A binder to this site on the DUF4232 domain-containing protein from Acidipropionibacterium acidipropionici had to deal with mixed chemistry. Short strands offered aromatic and aliphatic side chains, while the surrounding loops presented glycines, prolines and acidic groups. The problem was to cover the nonpolar surface without leaving polar atoms short of partners.

Target sequence: MISRSSTRTRHSARVVAAAGHMGYQIRFQNTSGSPCTLQGYPGVSAVGHDNGTQLGKAAYRSGEKGSRVTLIPNASAYATIFAVNIGDGGGPLGSECKVGKADGWRIYPPGETHAAYVAQKGMKACTSKSDWLQIGPVHPGS

Starting nanobody (VHH): QVQLQESGGGLVQPGGSLRLSCAASGTSFRILVLGWYRQAPGKERELVASITITGYTKYAESVEGRFTISRDNVKNTLYLQMNSLKPEDTAMYYCRDEFLGSWGQGTQVTVSS

Predicted complex (target, then binder):
């Protein structure tokens, strides 16, 4: 999240799992006292082993980049993680997806080099080089 | 949002062939993981074939060797070539975007003498 000053502000990120859907919503909240902007795509990877080890490939970008989002203090922007339903055996990806246990997400806000970790127990991931994850652009709420 | 429209279904005799098409719009086709599913009367919808971004394919055991999935990223179209059709292949066939879980409206395939 970029403020109007030259100072970078770390974002809070929140992943919301929707029941019965394969999408996960990331919420980025401006926790600073000044307006800031976001534009583009978060970096997203599944992680495992309770130590931040990246499992498989990072999500690739999907959808149009979208407009710059300006956030006043405490306002939020959102992005969606799309994942193939891989089940226990890779689902539609078959043997290209070597399924393993994950413990959550590593998320970089757009254009930033510091990640947030968001726990999600019981999560499965492709640990191989298959393209099983997409990340959509940041957009305003609802 | 992706919008999916199937076509190419119909009535065919056992041993015949059909080619199903699924036209996609509303997003970049080449970055989709796509699948064909079918639902016979009174049965659950089942995966028939799928294709990844890189072209890796997977088939249900019941159709392997007879059906071929392919994609044309220029025409934004997913295909299912169905050869050596059997009465048990009779079903409504759907294409699906595996990221959003979006479905097409379906196209009926009926294999009957």
């Amino acid at each position: 999240m970029i403020s109007r000053s030259s100072t970078r502000t770390r974002h809070s990120a929140r992943v919301v799992a929707a029941a019965g859907h394969m999408g996960y919503q990331i919420r980025f909240q401006n926790t600073s006292g000044s307006p800031c902007t976001l534009q583009g795509y978060p970096g997203v990877s599944a992680v495992g082993h309770d130590n931040g080890t990246q499992l498989g490939k990072a999500a690739y970008r999907s959808g149009e980049k979208g407009s710059r989002v300006t956030l006043i203090p405490n306002a939020s922007a959102y992005a969606t993680i799309f994942a193939v339903n891989i089940g226990d055996g890779g689902g539609p990806l078959g043997s290209e997806c070597k399924v393993g246990k994950a413990d959550g997400w590593r998320i970089y806000p757009p254009g930033e080099t510091h990640a947030a970790y968001v726990a999600q127990k019981g999560m499965k991931a492709c640990t191989s080089k298959s393209d099983w994850l997409q990340i959509g652009p940041v957009h305003p709420g609802s | 949002q992706v919008q999916l429209q199937e076509s190419g279904g119909g009535l065919v005799q056992p041993g015949g062939s059909l080619r199903l098409s699924c036209a996609a719009s509303g997003t970049s086709f080449r970055i989709l993981v796509l699948g064909w599913y079918r639902q016979a009367p009174g049965k659950e919808r089942e995966l028939v074939a799928s294709i990844t971004i890189t072209g890796y394919t997977k088939y249900a055991e019941s159709v392997e060797g007879r059906f071929t999935i392919s994609r044309d990223n220029v025409k934004n179209t997913l295909y299912l070539q169905m050869n050596s059709l059997k009465p048990e292949d009779t079903a409504m066939y759907y294409c699906r975007d595996e990221f959003l879980g979006s479905w097409g409206q379906g196209t009926q395939v009926t294999v009957s003498s």

All structures and binding effects described here were computed, and only experiments could confirm them. Residues are numbered sequentially along each chain, without an antibody numbering scheme. Each candidate was made from the best design so far and compared with it. The starting nanobody could not be placed on the target with confidence.

## Candidate 1: position 100

The substitution p.Leu100Lys, in CDR3, made the modelled interaction much stronger. The nanobody now had a credible pose, with Lys100 lying against the target's Phe82. Lysine can rest its methylene chain on a ring while its amine stays solvated, but with no earlier pose to compare, the reason for the gain was uncertain. This became the best design so far.

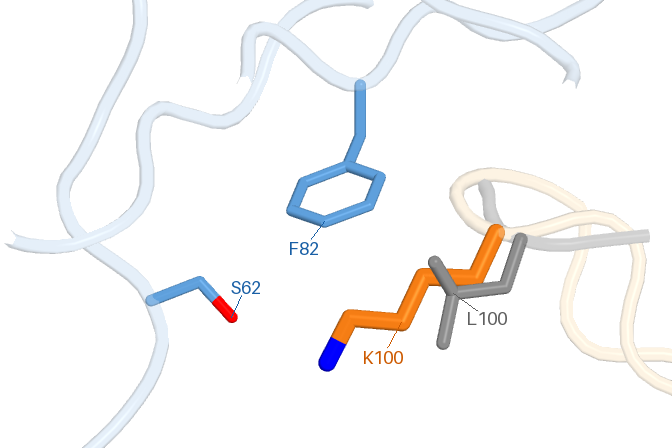
Substitution p.Leu100Lys near Ser62 and Phe82, with the old side chain in gray, the new one in orange and target residues in blue. Each close-up shows one of several predicted models, with close polar atoms joined by dashes; the text counts only contacts that most of the models share.

## Candidate 2: positions 54 and 58

Together, p.Thr54Arg + p.Lys58Phe in CDR2 were predicted to be harmless but no help, and were not kept. Thr54 had only grazed the target's Glu96, whereas Arg54 formed a salt bridge with Asp131 and came close to the target's like-charged Lys57. Phe58 exchanged a hydrogen bond to the Gly91 backbone for packing on Leu93 and Gly94. Elsewhere, the binder's Val33 reached Val84, and its Tyr56 lost a hydrogen bond to Ser95. Gains and losses may have cancelled.

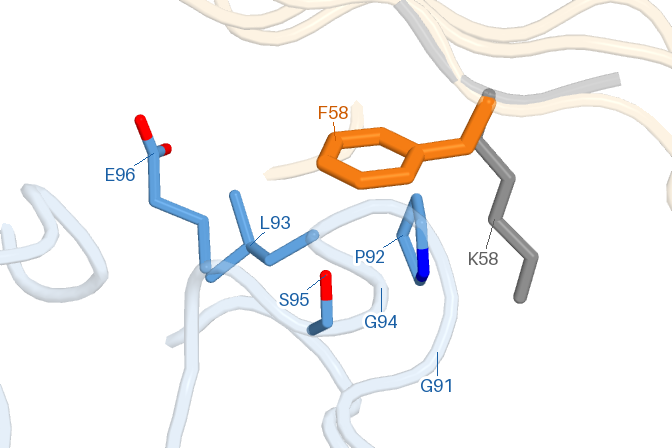
Substitution p.Lys58Phe beside the target loop from Gly91 to Glu96.

## Candidate 3: position 56

With p.Tyr56Asp, in CDR2, the modelled interaction got weaker, and tyrosine stayed. Tyr56 had covered the target's Leu93 and Glu96 and hydrogen-bonded to Ser95. Aspartate touched only Glu96, setting one carboxylate beside another. Lost packing and charge repulsion probably both contributed.

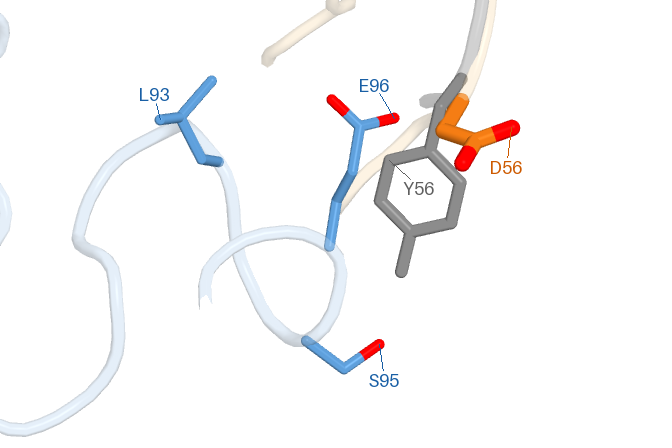
Substitution p.Tyr56Asp with the target's Leu93, Ser95 and Glu96.

## Candidate 4: position 99

The CDR3 substitution p.Phe99Met was predicted to be harmful and was discarded. Phe99 had sat among the target's Tyr60, Phe82, Val84 and the stretch from Asp131 to Gln134. Methionine preserved much of this but lost Phe82 and Asp131. A flexible, slender side chain apparently filled the space less well than a flat ring.

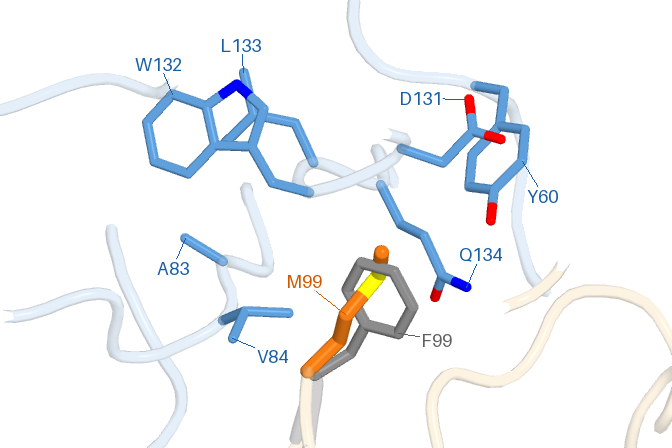
Substitution p.Phe99Met among the target's Tyr60, Val84 and Asp131 to Gln134.

## Candidate 5: position 50

A weaker modelled interaction followed p.Ser50Val in CDR2, so serine was retained. Both side chains touched the target's Pro92, but only serine could hydrogen-bond to its backbone. The binder's Thr52 also left Leu93 and its Tyr56 lost the bond to Ser95, although Lys58 gained contact with Gly94. The missing hydroxyl and the added branching were both plausible causes.

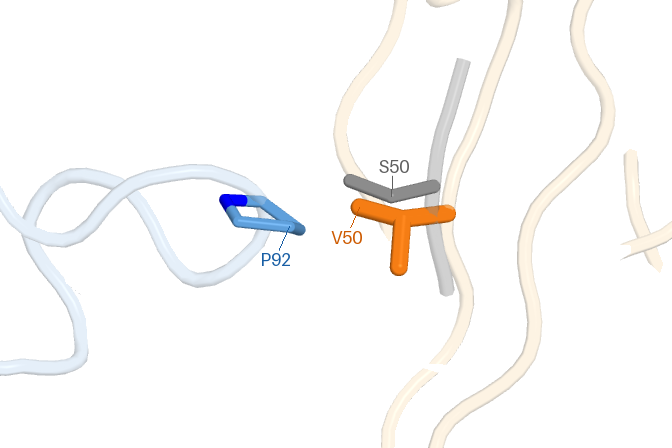
Substitution p.Ser50Val next to the target's Pro92.

## Candidate 6: position 32

In CDR1, p.Leu32Asp left the modelled interaction essentially unchanged and was not adopted. Leucine had only brushed the target's Gln134. Aspartate hydrogen-bonded to Tyr60, at the price of approaching the negative Asp131. The binder's Arg30 gained packing on Tyr60, while its Thr52 and Phe99 lost Leu93 and Phe82, respectively. It looked like an even trade.

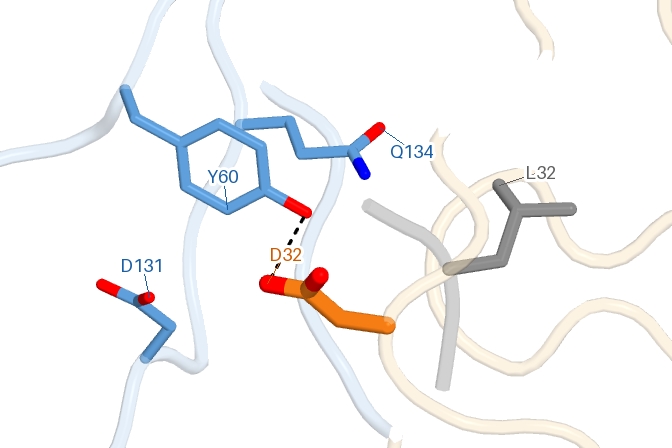
Substitution p.Leu32Asp with the target's Tyr60, Asp131 and Gln134.

## Candidate 7: position 58

The substitution p.Lys58Asn was predicted to be harmless, with no advantage to carry forward. Lysine's hydrogen bond to the target's Gly91 backbone gave way to glancing contacts with Gly91, Pro92 and Gly94, and the binder's Val33 picked up Val84. This suggested that the lysine's bond was dispensable, as exposed hydrogen bonds competing with water often are.

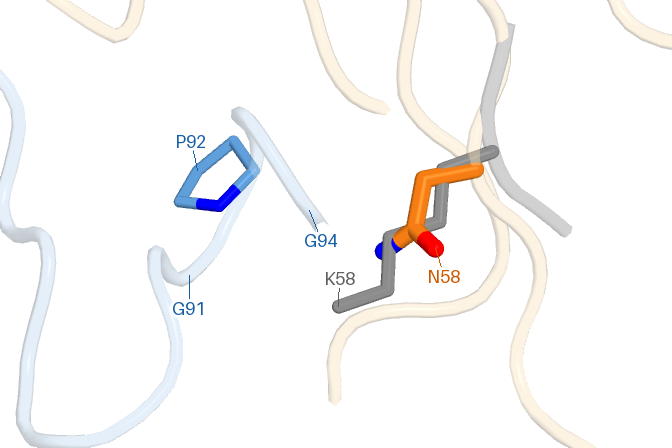
Substitution p.Lys58Asn near the target's Gly91, Pro92 and Gly94.

## Candidate 8: positions 58 and 100

Combining p.Lys58Asp + p.Lys100Leu made the modelled interaction much weaker, and the pair was rejected. Lys58 had bonded to the target's Gly91 backbone and Lys100 had rested on Phe82, but now no reliable pose remained. Aspartate cannot donate a hydrogen bond as lysine does, and Leu100 restored the residue of the poorly placed starting design. Their effects could not be separated.

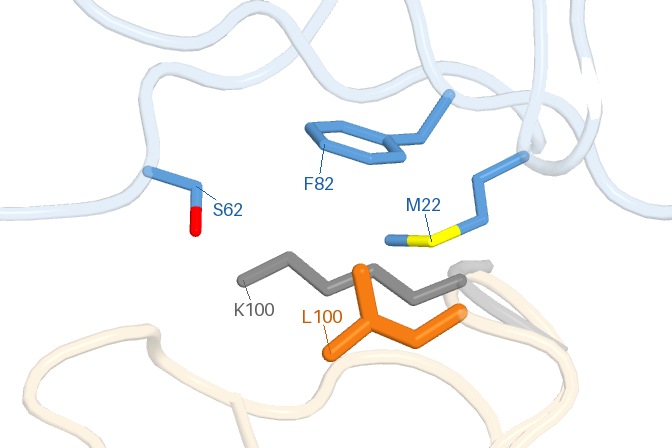
Substitution p.Lys100Leu with the target's Met22, Ser62 and Phe82.

## Candidate 9: position 52

The prediction for p.Thr52Asn, in CDR2, was severely harmful, so threonine stayed. Thr52 had packed against the target's Leu93, and with asparagine the complex could no longer be modelled confidently. That contact alone hardly explained the size of the loss, since other candidates had shed it and kept their pose. Threonine may also have helped shape CDR2.

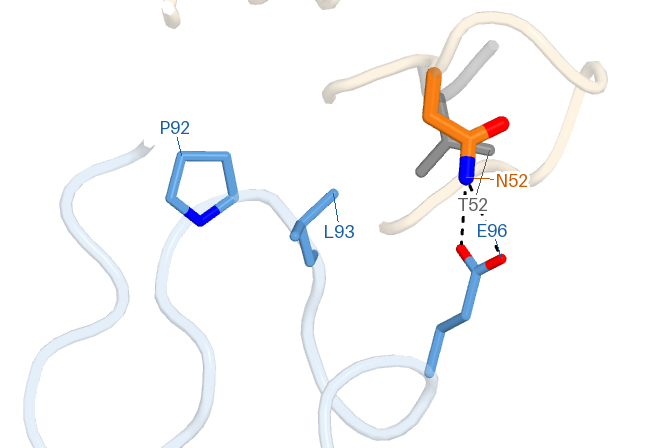
Substitution p.Thr52Asn near the target's Pro92, Leu93 and Glu96.

## Candidate 10: positions 32 and 58

The pairing p.Leu32Asp + p.Lys58Phe was predicted to be helpful and became the best design so far. Asp32 replaced a marginal contact with the target's Gln134 by a hydrogen bond to Tyr60. Phe58 gave up the bond to Gly91 and lay on Gly94, where the absence of a side chain lets a ring approach the backbone. The binder's framework Leu47 gained Pro92, while its Thr52 left Leu93. Asp32 alone had been neutral, as had Phe58 alongside Arg54, so the credit went to the pair.

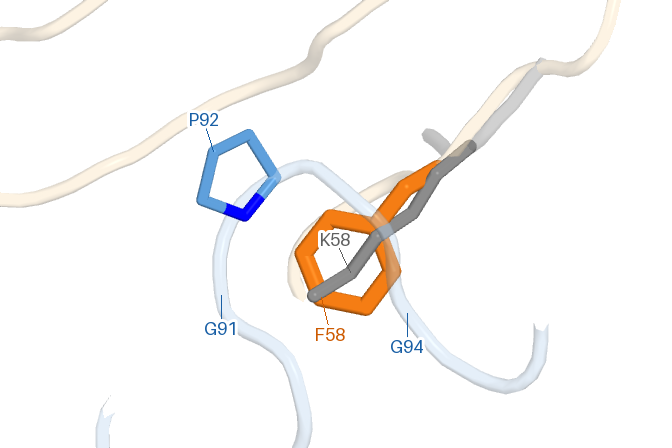
Substitution p.Lys58Phe with the target's Gly91, Pro92 and Gly94.

## Candidate 11: positions 32 and 100

With p.Asp32Pro + p.Lys100Thr, the modelled interaction weakened sharply, and neither was kept. Asp32 had bonded to the target's Tyr60, and Lys100, still on Phe82, had by now acquired hydrogen bonds to Ser62 and Gln134. The candidate had no dependable pose. Proline could have distorted CDR1 as well as removing the carboxylate, and threonine may have been too short to cover Phe82.

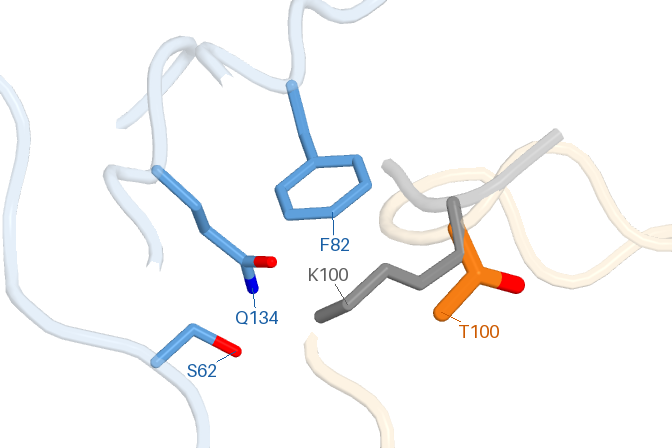
Substitution p.Lys100Thr, with the variant laid onto the earlier design's pose, near the target's Ser62, Phe82 and Gln134.

## Candidate 12: position 100

On its own, p.Lys100Leu strengthened the modelled interaction, giving a new best design so far. Leucine kept the packing on the target's Phe82 but gave up the hydrogen bonds to Ser62 and Gln134. Meanwhile, the binder's Ser28 settled against Gly63 and Glu64 and bonded to the Glu64 backbone.

Leu100 had accompanied a lost pose in candidate 8 and an undefined one at the start, so its value evidently depended on context. Perhaps, once Asp32 and Phe58 were present, a purely nonpolar partner for Phe82 allowed CDR1 to seat more closely.

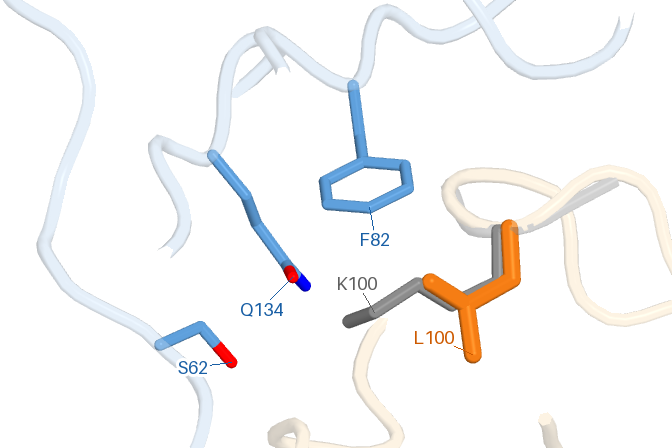
Substitution p.Lys100Leu with the target's Ser62, Phe82 and Gln134.

## Candidate 13: position 99

The substitution p.Phe99Trp was predicted to be very harmful and was dropped. Phenylalanine had nestled among the target's Phe82, Val84, Trp132, Leu133 and Gln134, whereas tryptophan yielded no trustworthy pose. The indole was probably too large. Taken with the methionine result, this pointed to a site that selected for shape as well as hydrophobicity.

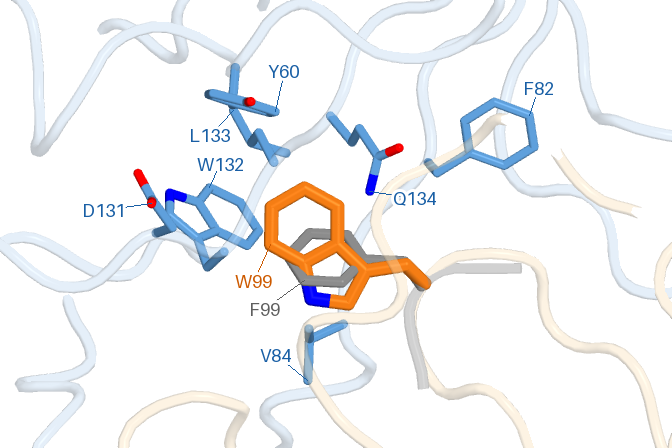
Substitution p.Phe99Trp among the target's Tyr60, Phe82, Val84 and Asp131 to Gln134.

## Candidate 14: positions 28 and 50

The modelled interaction fell steeply with p.Ser28Tyr + p.Ser50Thr, and both serines were retained. Tyr28 still touched the target's Gly63 and Glu64 but lacked the bond to the Glu64 backbone. Thr50 preserved both the packing and the backbone bond at Pro92. Elsewhere, the binder's Phe29 lost Gly136, Leu47 lost Pro92, and Tyr56 lost its bond to the Ser95 backbone. Extra bulk at either position could have nudged the nanobody out of place.

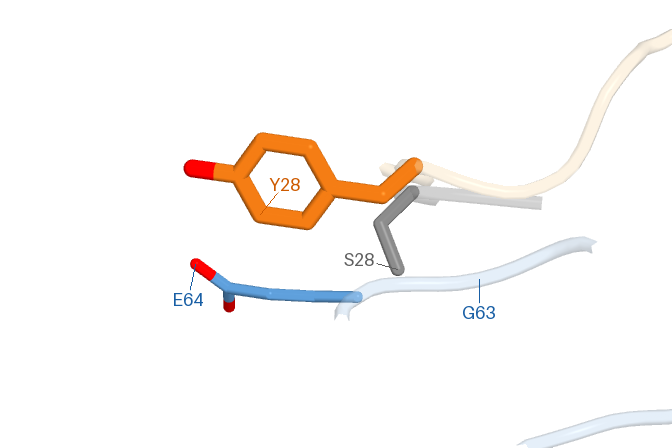
Substitution p.Ser28Tyr beside the target's Gly63 and Glu64.

## Candidate 15: position 29

In CDR1, p.Phe29Ser was predicted to do major harm and was not carried forward. The ring had spanned the target's Ser62, Gly63, Phe82 and Gly136, while serine only skimmed Ser62 and Gly63. The binder's neighbouring Ser28 also lost its hold on Gly63 and Glu64. The ring therefore seemed both to cover surface and to position this part of the loop.

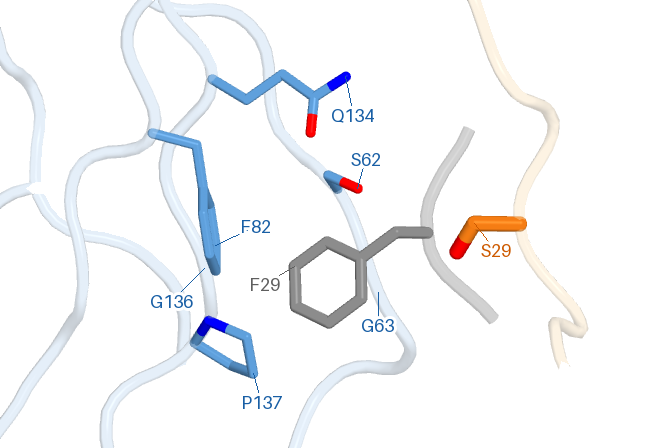
Substitution p.Phe29Ser with the target's Ser62, Gly63, Phe82 and Gly136.

## Candidate 16: position 29

The substitution p.Phe29Tyr made no appreciable difference to the modelled interaction, and phenylalanine stayed. Tyrosine maintained the packing on the target's Ser62, Gly63 and Phe82, though not Gly136. Set against the serine result, this suggested that the ring was what mattered and that a hydroxyl could be accommodated.

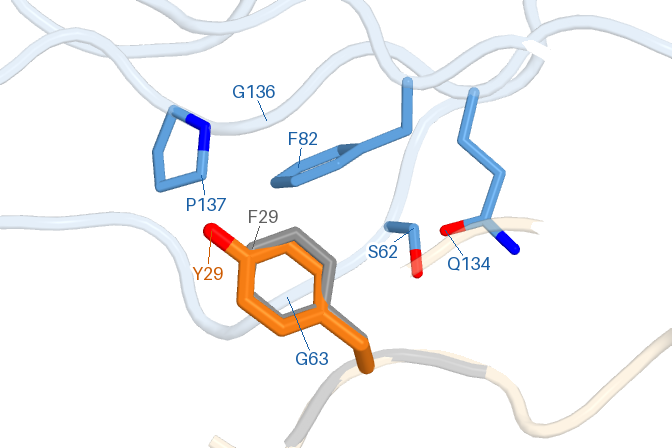
Substitution p.Phe29Tyr with the target's Ser62, Gly63, Phe82 and Gly136.

## The resulting design

The best design overall was candidate 12, with a confidently modelled interface and far stronger predicted binding than the start. Because position 100 had returned to leucine, its net change was just p.Leu32Asp + p.Lys58Phe.

Final sequence: QVQLQESGGGLVQPGGSLRLSCAASGTSFRIDVLGWYRQAPGKERELVASITITGYTFYAESVEGRFTISRDNVKNTLYLQMNSLKPEDTAMYYCRDEFLGSWGQGTQVTVSS

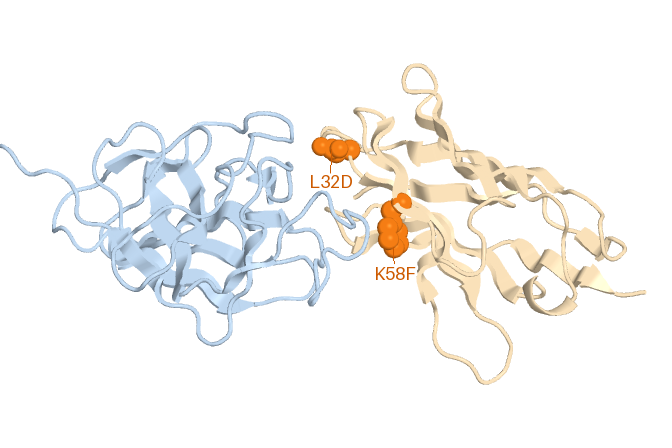
The whole final complex, with the target in pale blue, the binder in pale orange and the side chains that differ from the start as orange spheres.

## What this target wanted

The predictions favored nonpolar side chains gathered around the target's Phe82. Binder position 99 suited phenylalanine, which also reached Val84 and Trp132 to Gln134, and position 29 needed an aromatic ring. Position 100 did best with leucine once Asp32 and Phe58 were in place, but with lysine before that.

Along the target loop from Pro92 to Glu96, the models favored Ser50, Thr52 and Tyr56, plus Phe58 when paired with Asp32. The binder's Val33, Leu47 and Glu98 added packing, though they were never varied. Polar anchors completed the interface: Ser28 to the target's Glu64 backbone, the Arg30 backbone to Ser62 and Gln134, and Asp32 to Tyr60, tolerated despite nearby Asp131.

The predictions argued against methionine or tryptophan at 99, serine at 29, valine at 50, asparagine at 52, and aspartate at 56, beside the target's Glu96. They also disfavored enlarging Ser28 and Ser50 together, and the pairs Asp58 with Leu100 and Pro32 with Thr100.